The target is a CheY-like chemotaxis protein from Catenuloplanes, or possibly one domain of it.

Target sequence: MAHVIAAEDEPEIQQLLRLILERAGHTVIVVGDGAAVLAAVAEHRPDLVLLDLGLPHVGGLDLCRALRGDPATGALPIGVVSGQITPPFTAVYDAGATAVLVKPFTRAQLLELVDTLSAVPVAPSRPGSADQYA

Starting nanobody, numbered sequentially along the chain: QVQLQESGGGSVQAGGSLTLSCAASGYTDGIFVRGWFRQAPGKENEGVAAIMTITDMTTYADSVKGRFTISRDNAKDTVYLRMNSLKPEDTAIYYCASESLDDDDVEEYDYWGQGTQVTVSS

This is the structural model for those sequences.
Amino acid sequence: MAHVIAAEDEPEIQQLLRLILERAGHTVIVVGDGAAVLAAVAEHRPDLVLLDLGLPHVGGLDLCRALRGDPATGALPIGVVSGQITPPFTAVYDAGATAVLVKPFTRAQLLELVDTLSAVPVAPSRPGSADQYA
Amino acid sequence: QVQLQESGGGSVQAGGSLTLSCAASGYTDGIFVRGWFRQAPGKENEGVAAIMTITDMTTYADSVKGRFTISRDNAKDTVYLRMNSLKPEDTAIYYCASESLDDDDVEEYDYWGQGTQVTVSS
């Protein structure tokens, strides 16, 4: 179980992220504007953040740099979830992202990203409903 | 349960075009990703294209970028794969697949069609 802030401005994707992650037992706070992300992180103290790069007002790469530059959040796991990036993700990792997920994504891919960001000690095998430890 | 039915396959000469369709029926409300896969003789199944049904975000295999276009008609629960500039190496059985929020299975893509043959002759 992780406390997640998801920064995403598309309402349908906001709902998708909330439904997938809450069904898996995570708590999710969705932020639709990049300008609100840093305040939300400070207020809610999440275990990890998911950032779309195309947020209004403050973009996701600038948010990665801001989080890494603040000692209070410098180690916060950051997942970038975006449809406008291709490998290699050098600029995204240079900005401070921990991991990257490209849209479109499946339920299993999203849950694996969150498991990885939650400091799972070993890179997990493909999880899905087996993550429920069936 | 969701049922997927591909159509539009056939034979065409290199450089030609085909459009595949995949109609979904049954309980389709939770479907949020649909994709096309293909399997050539003696090869593993590979992803070709995918689209989010709640937005128009798409992705393509490198081998088909610029030649293939995935699109959707949510009112008909149908996705299309328009294939232009076909090459002999595009010869394969093409399968459509869908991912649903209503299924918590470990597998990527919960539902699969039976496949449609595409043959591209030189």
């Amino acid at each position: 179980m992780a406390h997640v802030i998801a920064a995403e401005d598309e309402p349908e994707i906001q709902q998708l992220l909330r439904l997938i992650l809450e069904r898996a037992g995570h708590t999710v706070i969705v932020v639709g504007d990049g300008a609100a992300v840093l305040a939300a992180v400070a207020e809610h103290r999440p275990d990890l953040v998911l950032l779309d790069l195309g947020l209004p007002h403050v973009g996701g790469l600038d948010l990665c740099r801001a989080l890494r530059g603040d000692p209070a959040t410098g180690a916060l796991p950051i997942g970038v979830v975006s449809g406008q990036i291709t490998p290699p993700f050098t600029a995204v990792y240079d900005a401070g992202a921990t991991a990257v997920l490209v849209k479109p994504f499946t339920r299993a891919q999203l849950l694996e990203l969150v498991d990885t960001l939650s400091a799972v000690p070993v890179a997990p095998s493909r999880p899905g409903s087996a993550d429920q430890y069936a | 349960q969701v049922q997927l039915q591909e159509s539009g396959g056939g034979s065409v000469q290199a450089g030609g075009s085909l459009t595949l369709s995949c109609a979904a029926s049954g309980y389709t409300d939770g479907i949020f990703v649909r994709g096309w896969f293909r399997q050539a003789p003696g090869k593993e199944n590979e992803g070709v294209a995918a689209i989010m049904t709640i937005t128009d975000m798409t992705t393509y295999a490198d081998s088909v970028k610029g030649r293939f276009t995935i699109s959707r008609d949510n009112a008909k629960d149908t996705v299309y794969l328009r294939m232009n500039s076909l090459k002999p190496e595009d010869t394969a059985i093409y399968y459509c697949a869908s991912e649903s929020l209503d299924d918590d299975d470990v597998e990527e893509y919960d539902y699969w069609g039976q496949g449609t043959q595409v043959t591209v002759s030189s």

All structures and binding outcomes here are computer predictions, not measurements.

Trial 1 combines F32L, D105E and V106F, and is predicted to bind worse than the starting design. The binder's F32, in CDR1, originally rests against target L16, I20, T106 and R107. In CDR3, D105 makes a backbone hydrogen bond with target R107, while V106 only grazes target A108. A smaller leucine might underfill the space at 32, but the variant has no reliable pose and no mutation can be singled out. The starting design remains the incumbent.

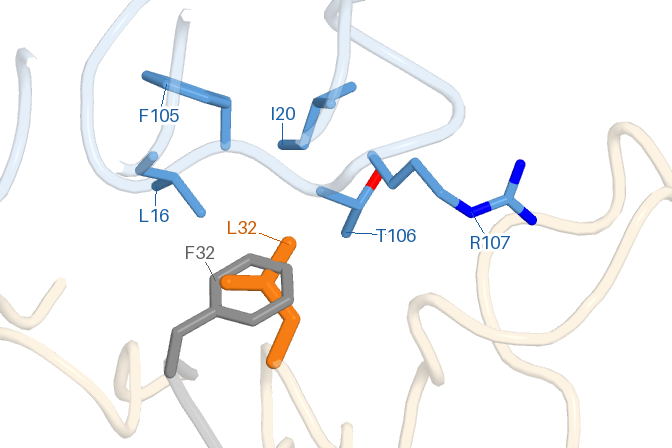
F32L beside target L16, I20, T106 and R107, with the old side chain gray, the new one orange and target residues blue. Each close-up shows one of several predicted models, with close polar atoms joined by dashes; the description keeps to bonds found in a majority of the models.

Trial 2 makes M57L and E99Q, and predicted binding is reduced. The incumbent's M57, in CDR2, lies against target I13 and K103, and its E99, in CDR3, forms a salt bridge with target R107. Losing that charge pair is a plausible cost, though the new complex is too uncertain to inspect. Neither mutation is kept.

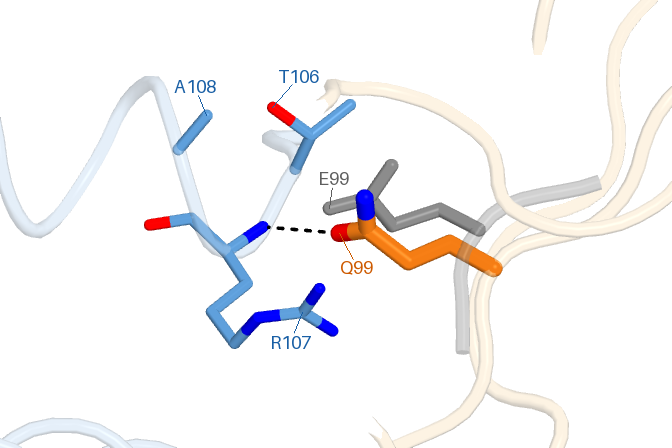
E99Q with target T106, R107 and A108.

Trial 3 introduces D105Q, V106W and Y109V, which together are computed to be unfavorable. They remove a negative charge near target R107, add bulk at the interface's edge, and take away the ring that sits on target T106. Any of these could matter, and no dependable pose emerges to distinguish them. The incumbent stays.

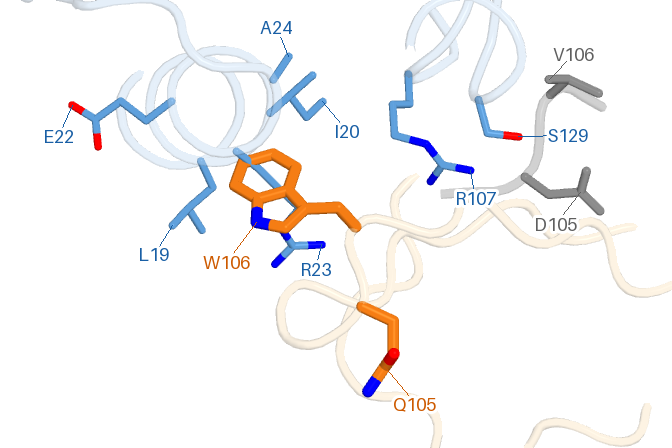
V106W and D105Q, laid onto the earlier pose, with nearby target residues including I20, R23 and R107.

Trial 4 brings G30S, F32Y and M57D, and predicted binding is greatly improved. Y32 stays against target L16 and I20 and gains a hydrogen bond to the backbone of target R107. D57 gives up target I13 but remains beside K103, where a negative charge should suit the lysine, although no salt bridge is seen. Position 30 makes no steady contact before or after, and the binder's E108 gains a hydrogen bond to target T106. The credit cannot be divided, and all three mutations enter the new incumbent.

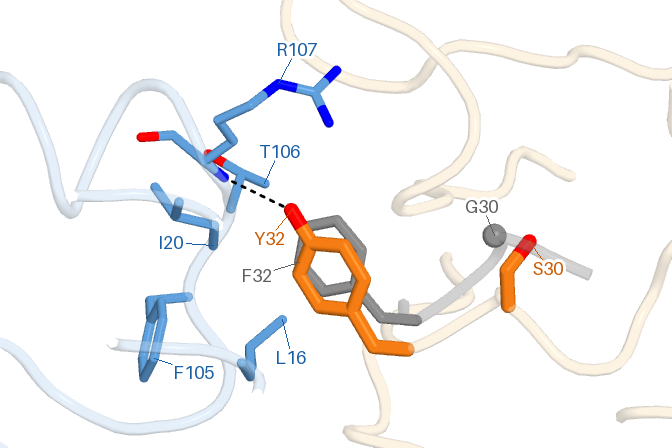
F32Y and G30S with target L16, I20, F105, T106 and R107.

Trial 5 is M52F alone, which is expected to enhance affinity. In the incumbent, this CDR2 methionine touches target I13, K103, P104 and F105. Phenylalanine keeps them all and also reaches target L16, so its broad, rigid ring probably fills this largely hydrophobic patch better. The binder's Y32 loses contact with target I20, but the net result favors F52, and it is carried forward.

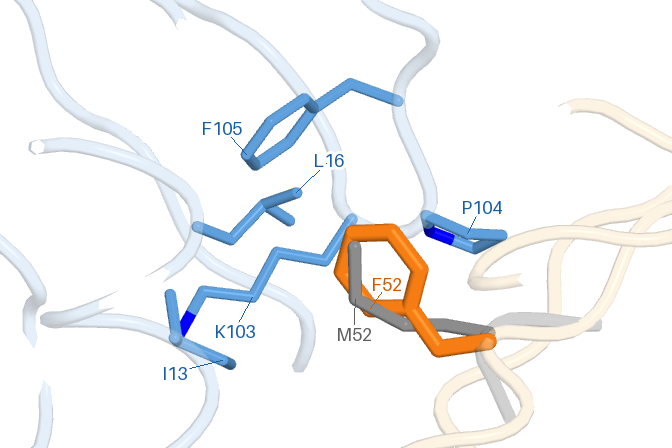
M52F among target I13, L16, K103, P104 and F105.

With A50D, D57Q and D103Q, trial 6 is predicted to bind much worse. The binder's A50 only brushes target P104, D57 lies against target K103, and D103 makes a backbone hydrogen bond with target R107. The mutations put a charge near the proline and neutralize acids near basic residues. Without a trustworthy pose the cause stays open, and the set is dropped.

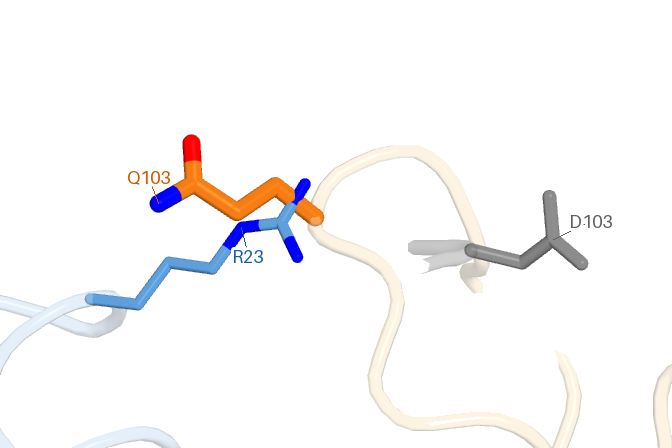
D103Q, laid onto the earlier pose, with target R23.

Trial 7 makes E99Q by itself, and it is predicted to be very harmful. The binder's E99 contacts target T106 and R107, holding the arginine through both a salt bridge and a hydrogen bond to its backbone. Glutamine is nearly the same size but neutral, and the variant finds no convincing pose. This suggests that the carboxylate itself matters, and E99 stays.

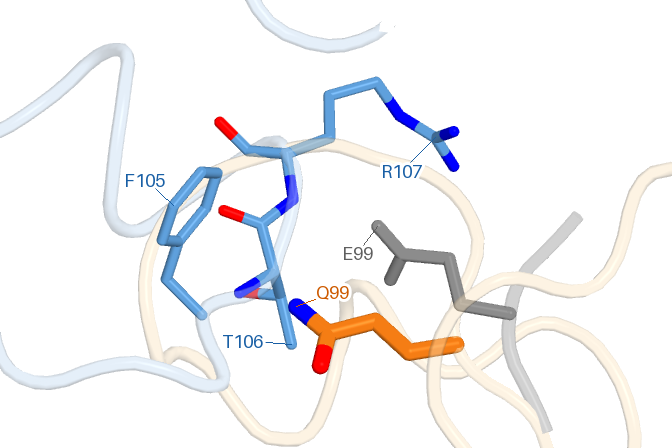
E99Q, laid onto the earlier pose, with target F105, T106 and R107.

Trial 8 pairs V33L with D103V, and the result is computed to be favorable. In CDR1, V33 scarcely reaches target P104, F105 and T106, whereas the longer leucine settles against P104 and T106, plausibly closing a gap. V103 loses the aspartate's backbone hydrogen bond with target R107 and only skims R23 and R107.

The surrounding contacts shift too. The binder's Y32 trades its bond to the backbone of target R107 for another hydrogen bond to that residue. A backbone bond with R107 appears at binder E107, while one at S100 disappears. The binder's L101 gains target L19, and E108 loses its hydrogen bond to target Q109. Neither mutation is isolated, and both join the incumbent.

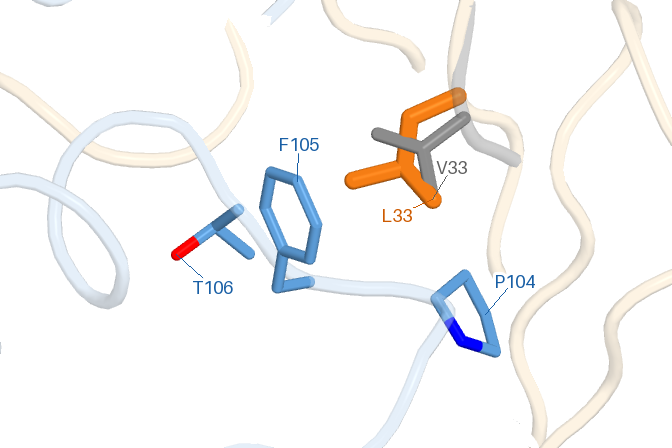
V33L with target P104, F105 and T106.

In trial 9, L101V and Y109K are expected to reduce affinity sharply. The incumbent's L101 lies on target L16 and L19 and makes a backbone hydrogen bond with R23, while its Y109 covers target T106. Valine may be too short to reach the leucines, and lysine brings positive charge toward the region of target R107. Both ideas are inferences, since the variant's placement is unresolved. The incumbent is unchanged.

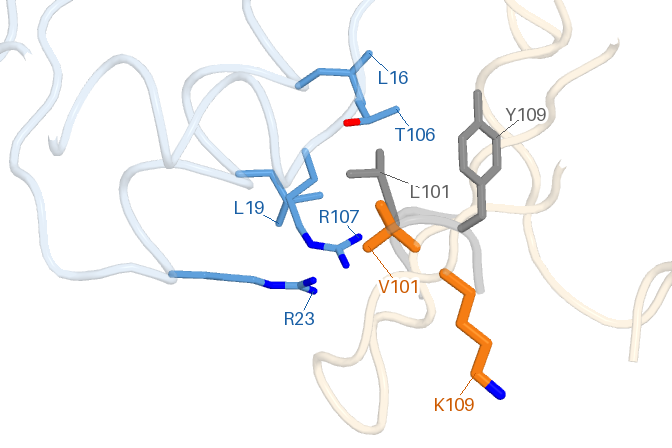
L101V and Y109K with target L16, L19, R23, T106 and R107.

Trial 10 combines Y32F, F52M and E99P, and predicted binding is greatly reduced. F32 still touches target L16 but has no hydroxyl to bond with R107. M52 keeps target P104 and F105 while losing I13, L16 and K103. P99 has no steady contact, giving up the glutamate's hold on target T106 and the R107 backbone.

Elsewhere, the binder's L33 moves from target T106 to F105, L101 moves from target L19 to I20, and E108 regains its bond to target Q109. These adjustments apparently cannot offset the combined losses, and the variant is discarded.

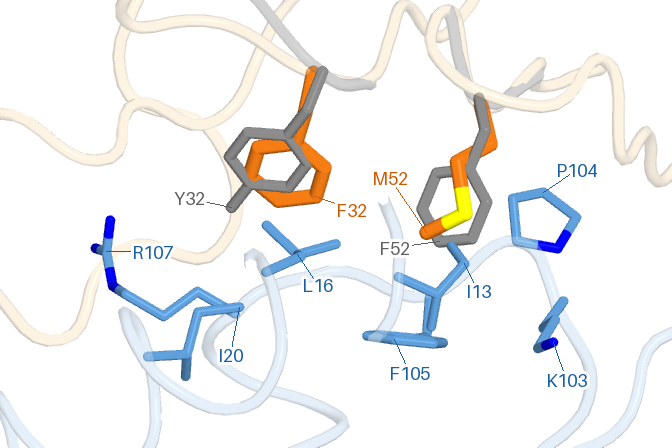
F52M and Y32F with target residues including I13, L16, P104, F105 and R107.

Trial 11 makes A50K and I51V in CDR2, and the pair is predicted to be harmless, with binding about unchanged. K50 rests on target P104, which alanine only brushed, and position 51 stays marginal to that proline with either side chain. The added contact brings no evident gain, so the incumbent is retained.

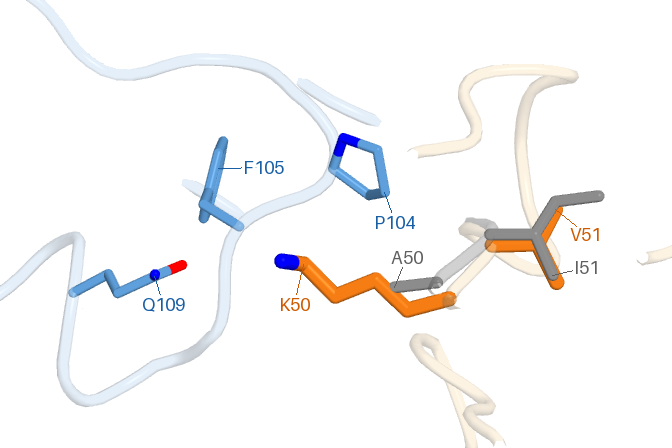
A50K and I51V with target P104, F105 and Q109.

Trial 12, with A50P, E99I and V103A, is computed to be strongly unfavorable. The binder's A50 and V103 are only lightly engaged, but isoleucine at 99 cannot accept the glutamate's hydrogen bond from the target R107 backbone. Proline could also distort the strand leading into CDR2. No reliable pose is available to separate these effects, and none of the mutations is kept.

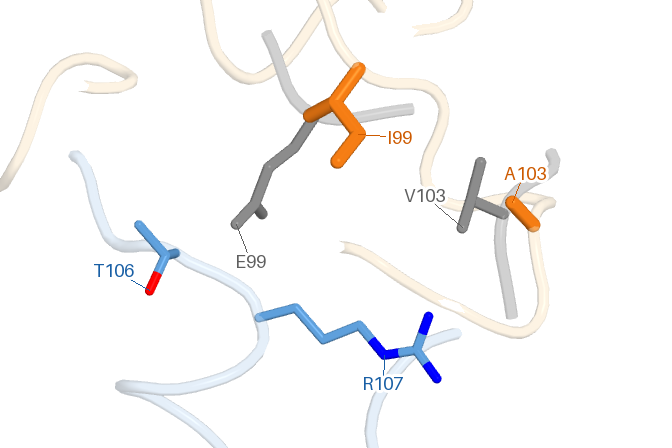
E99I and V103A with target T106 and R107.

Trial 13 changes only D57V, and the variant is predicted to bind far worse. The incumbent's aspartate sits against target K103. Valine is neutral and branched, so it may lose an attraction to the lysine or fit the site poorly. The new pose is too uncertain to tell which, and D57 remains.

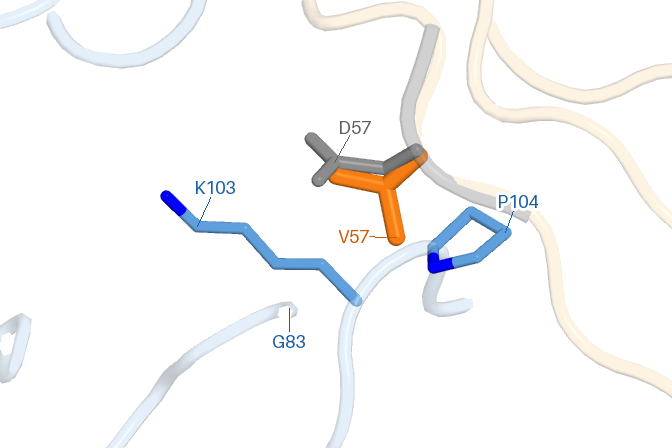
D57V, laid onto the earlier pose, with target G83, K103 and P104.

For trial 14, the single mutation F52D is expected to reduce affinity severely. It replaces the ring spanning target I13, L16, K103, P104 and F105 with a short, charged side chain, and no credible pose results. Even with a lysine nearby, lost hydrophobic packing and the cost of burying a carboxylate probably dominate. F52 is retained.

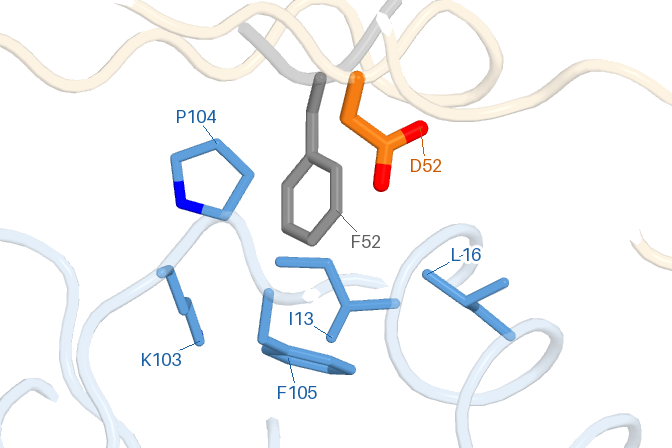
F52D among target I13, L16, K103, P104 and F105.

Trial 15 applies I51D and D57K, and is predicted to be very harmful. K57 would face target K103 with a like charge. The binder's I51 hardly meets target P104, but an aspartate there might disturb the nanobody's own packing. The complex is not modelled well enough to assign blame, and the incumbent stands.

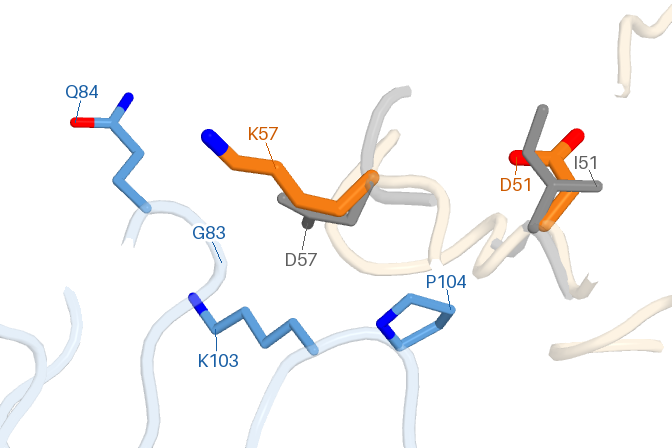
D57K and I51D, laid onto the earlier pose, with target G83, Q84, K103 and P104.

The best design overall comes from trial 8 and carries G30S, F32Y, V33L, M52F, M57D and D103V. It has a confidently modelled interface and is predicted to bind far better than the start.

Final sequence: QVQLQESGGGSVQAGGSLTLSCAASGYTDSIYLRGWFRQAPGKENEGVAAIFTITDDTTYADSVKGRFTISRDNAKDTVYLRMNSLKPEDTAIYYCASESLDVDDVEEYDYWGQGTQVTVSS

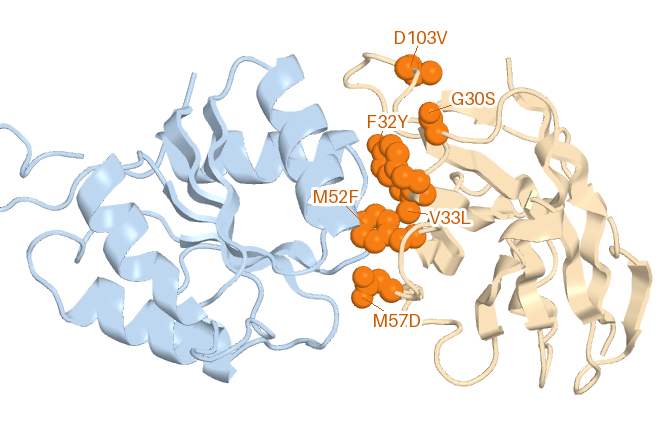
The final complex, with the target pale blue, the binder pale orange and side chains that differ from the start as orange spheres.

Against this target, the predictions favor hydrophobic cover over helical I13, L16 and L19 and the P104–F105 loop. The clearest choice is phenylalanine at binder position 52. Leucines at 33 and 101 and tyrosine at 109 also fit, though their evidence comes only from combined mutations.

Around that patch, the predictions favor acidic and hydrogen-bonding partners. Binder E99 bonds to the target R107 backbone, Y32 hydrogen-bonds to the same arginine, and D110 forms a salt bridge with it. Binder E108 bonds to target T106, and D57 suits target K103. Not every acid is needed, since the best design has valine at 103.

The changes to avoid, on these predictions, are neutralizing E99, replacing F52 with a small charged residue, and putting valine, or probably a positive charge, opposite target K103.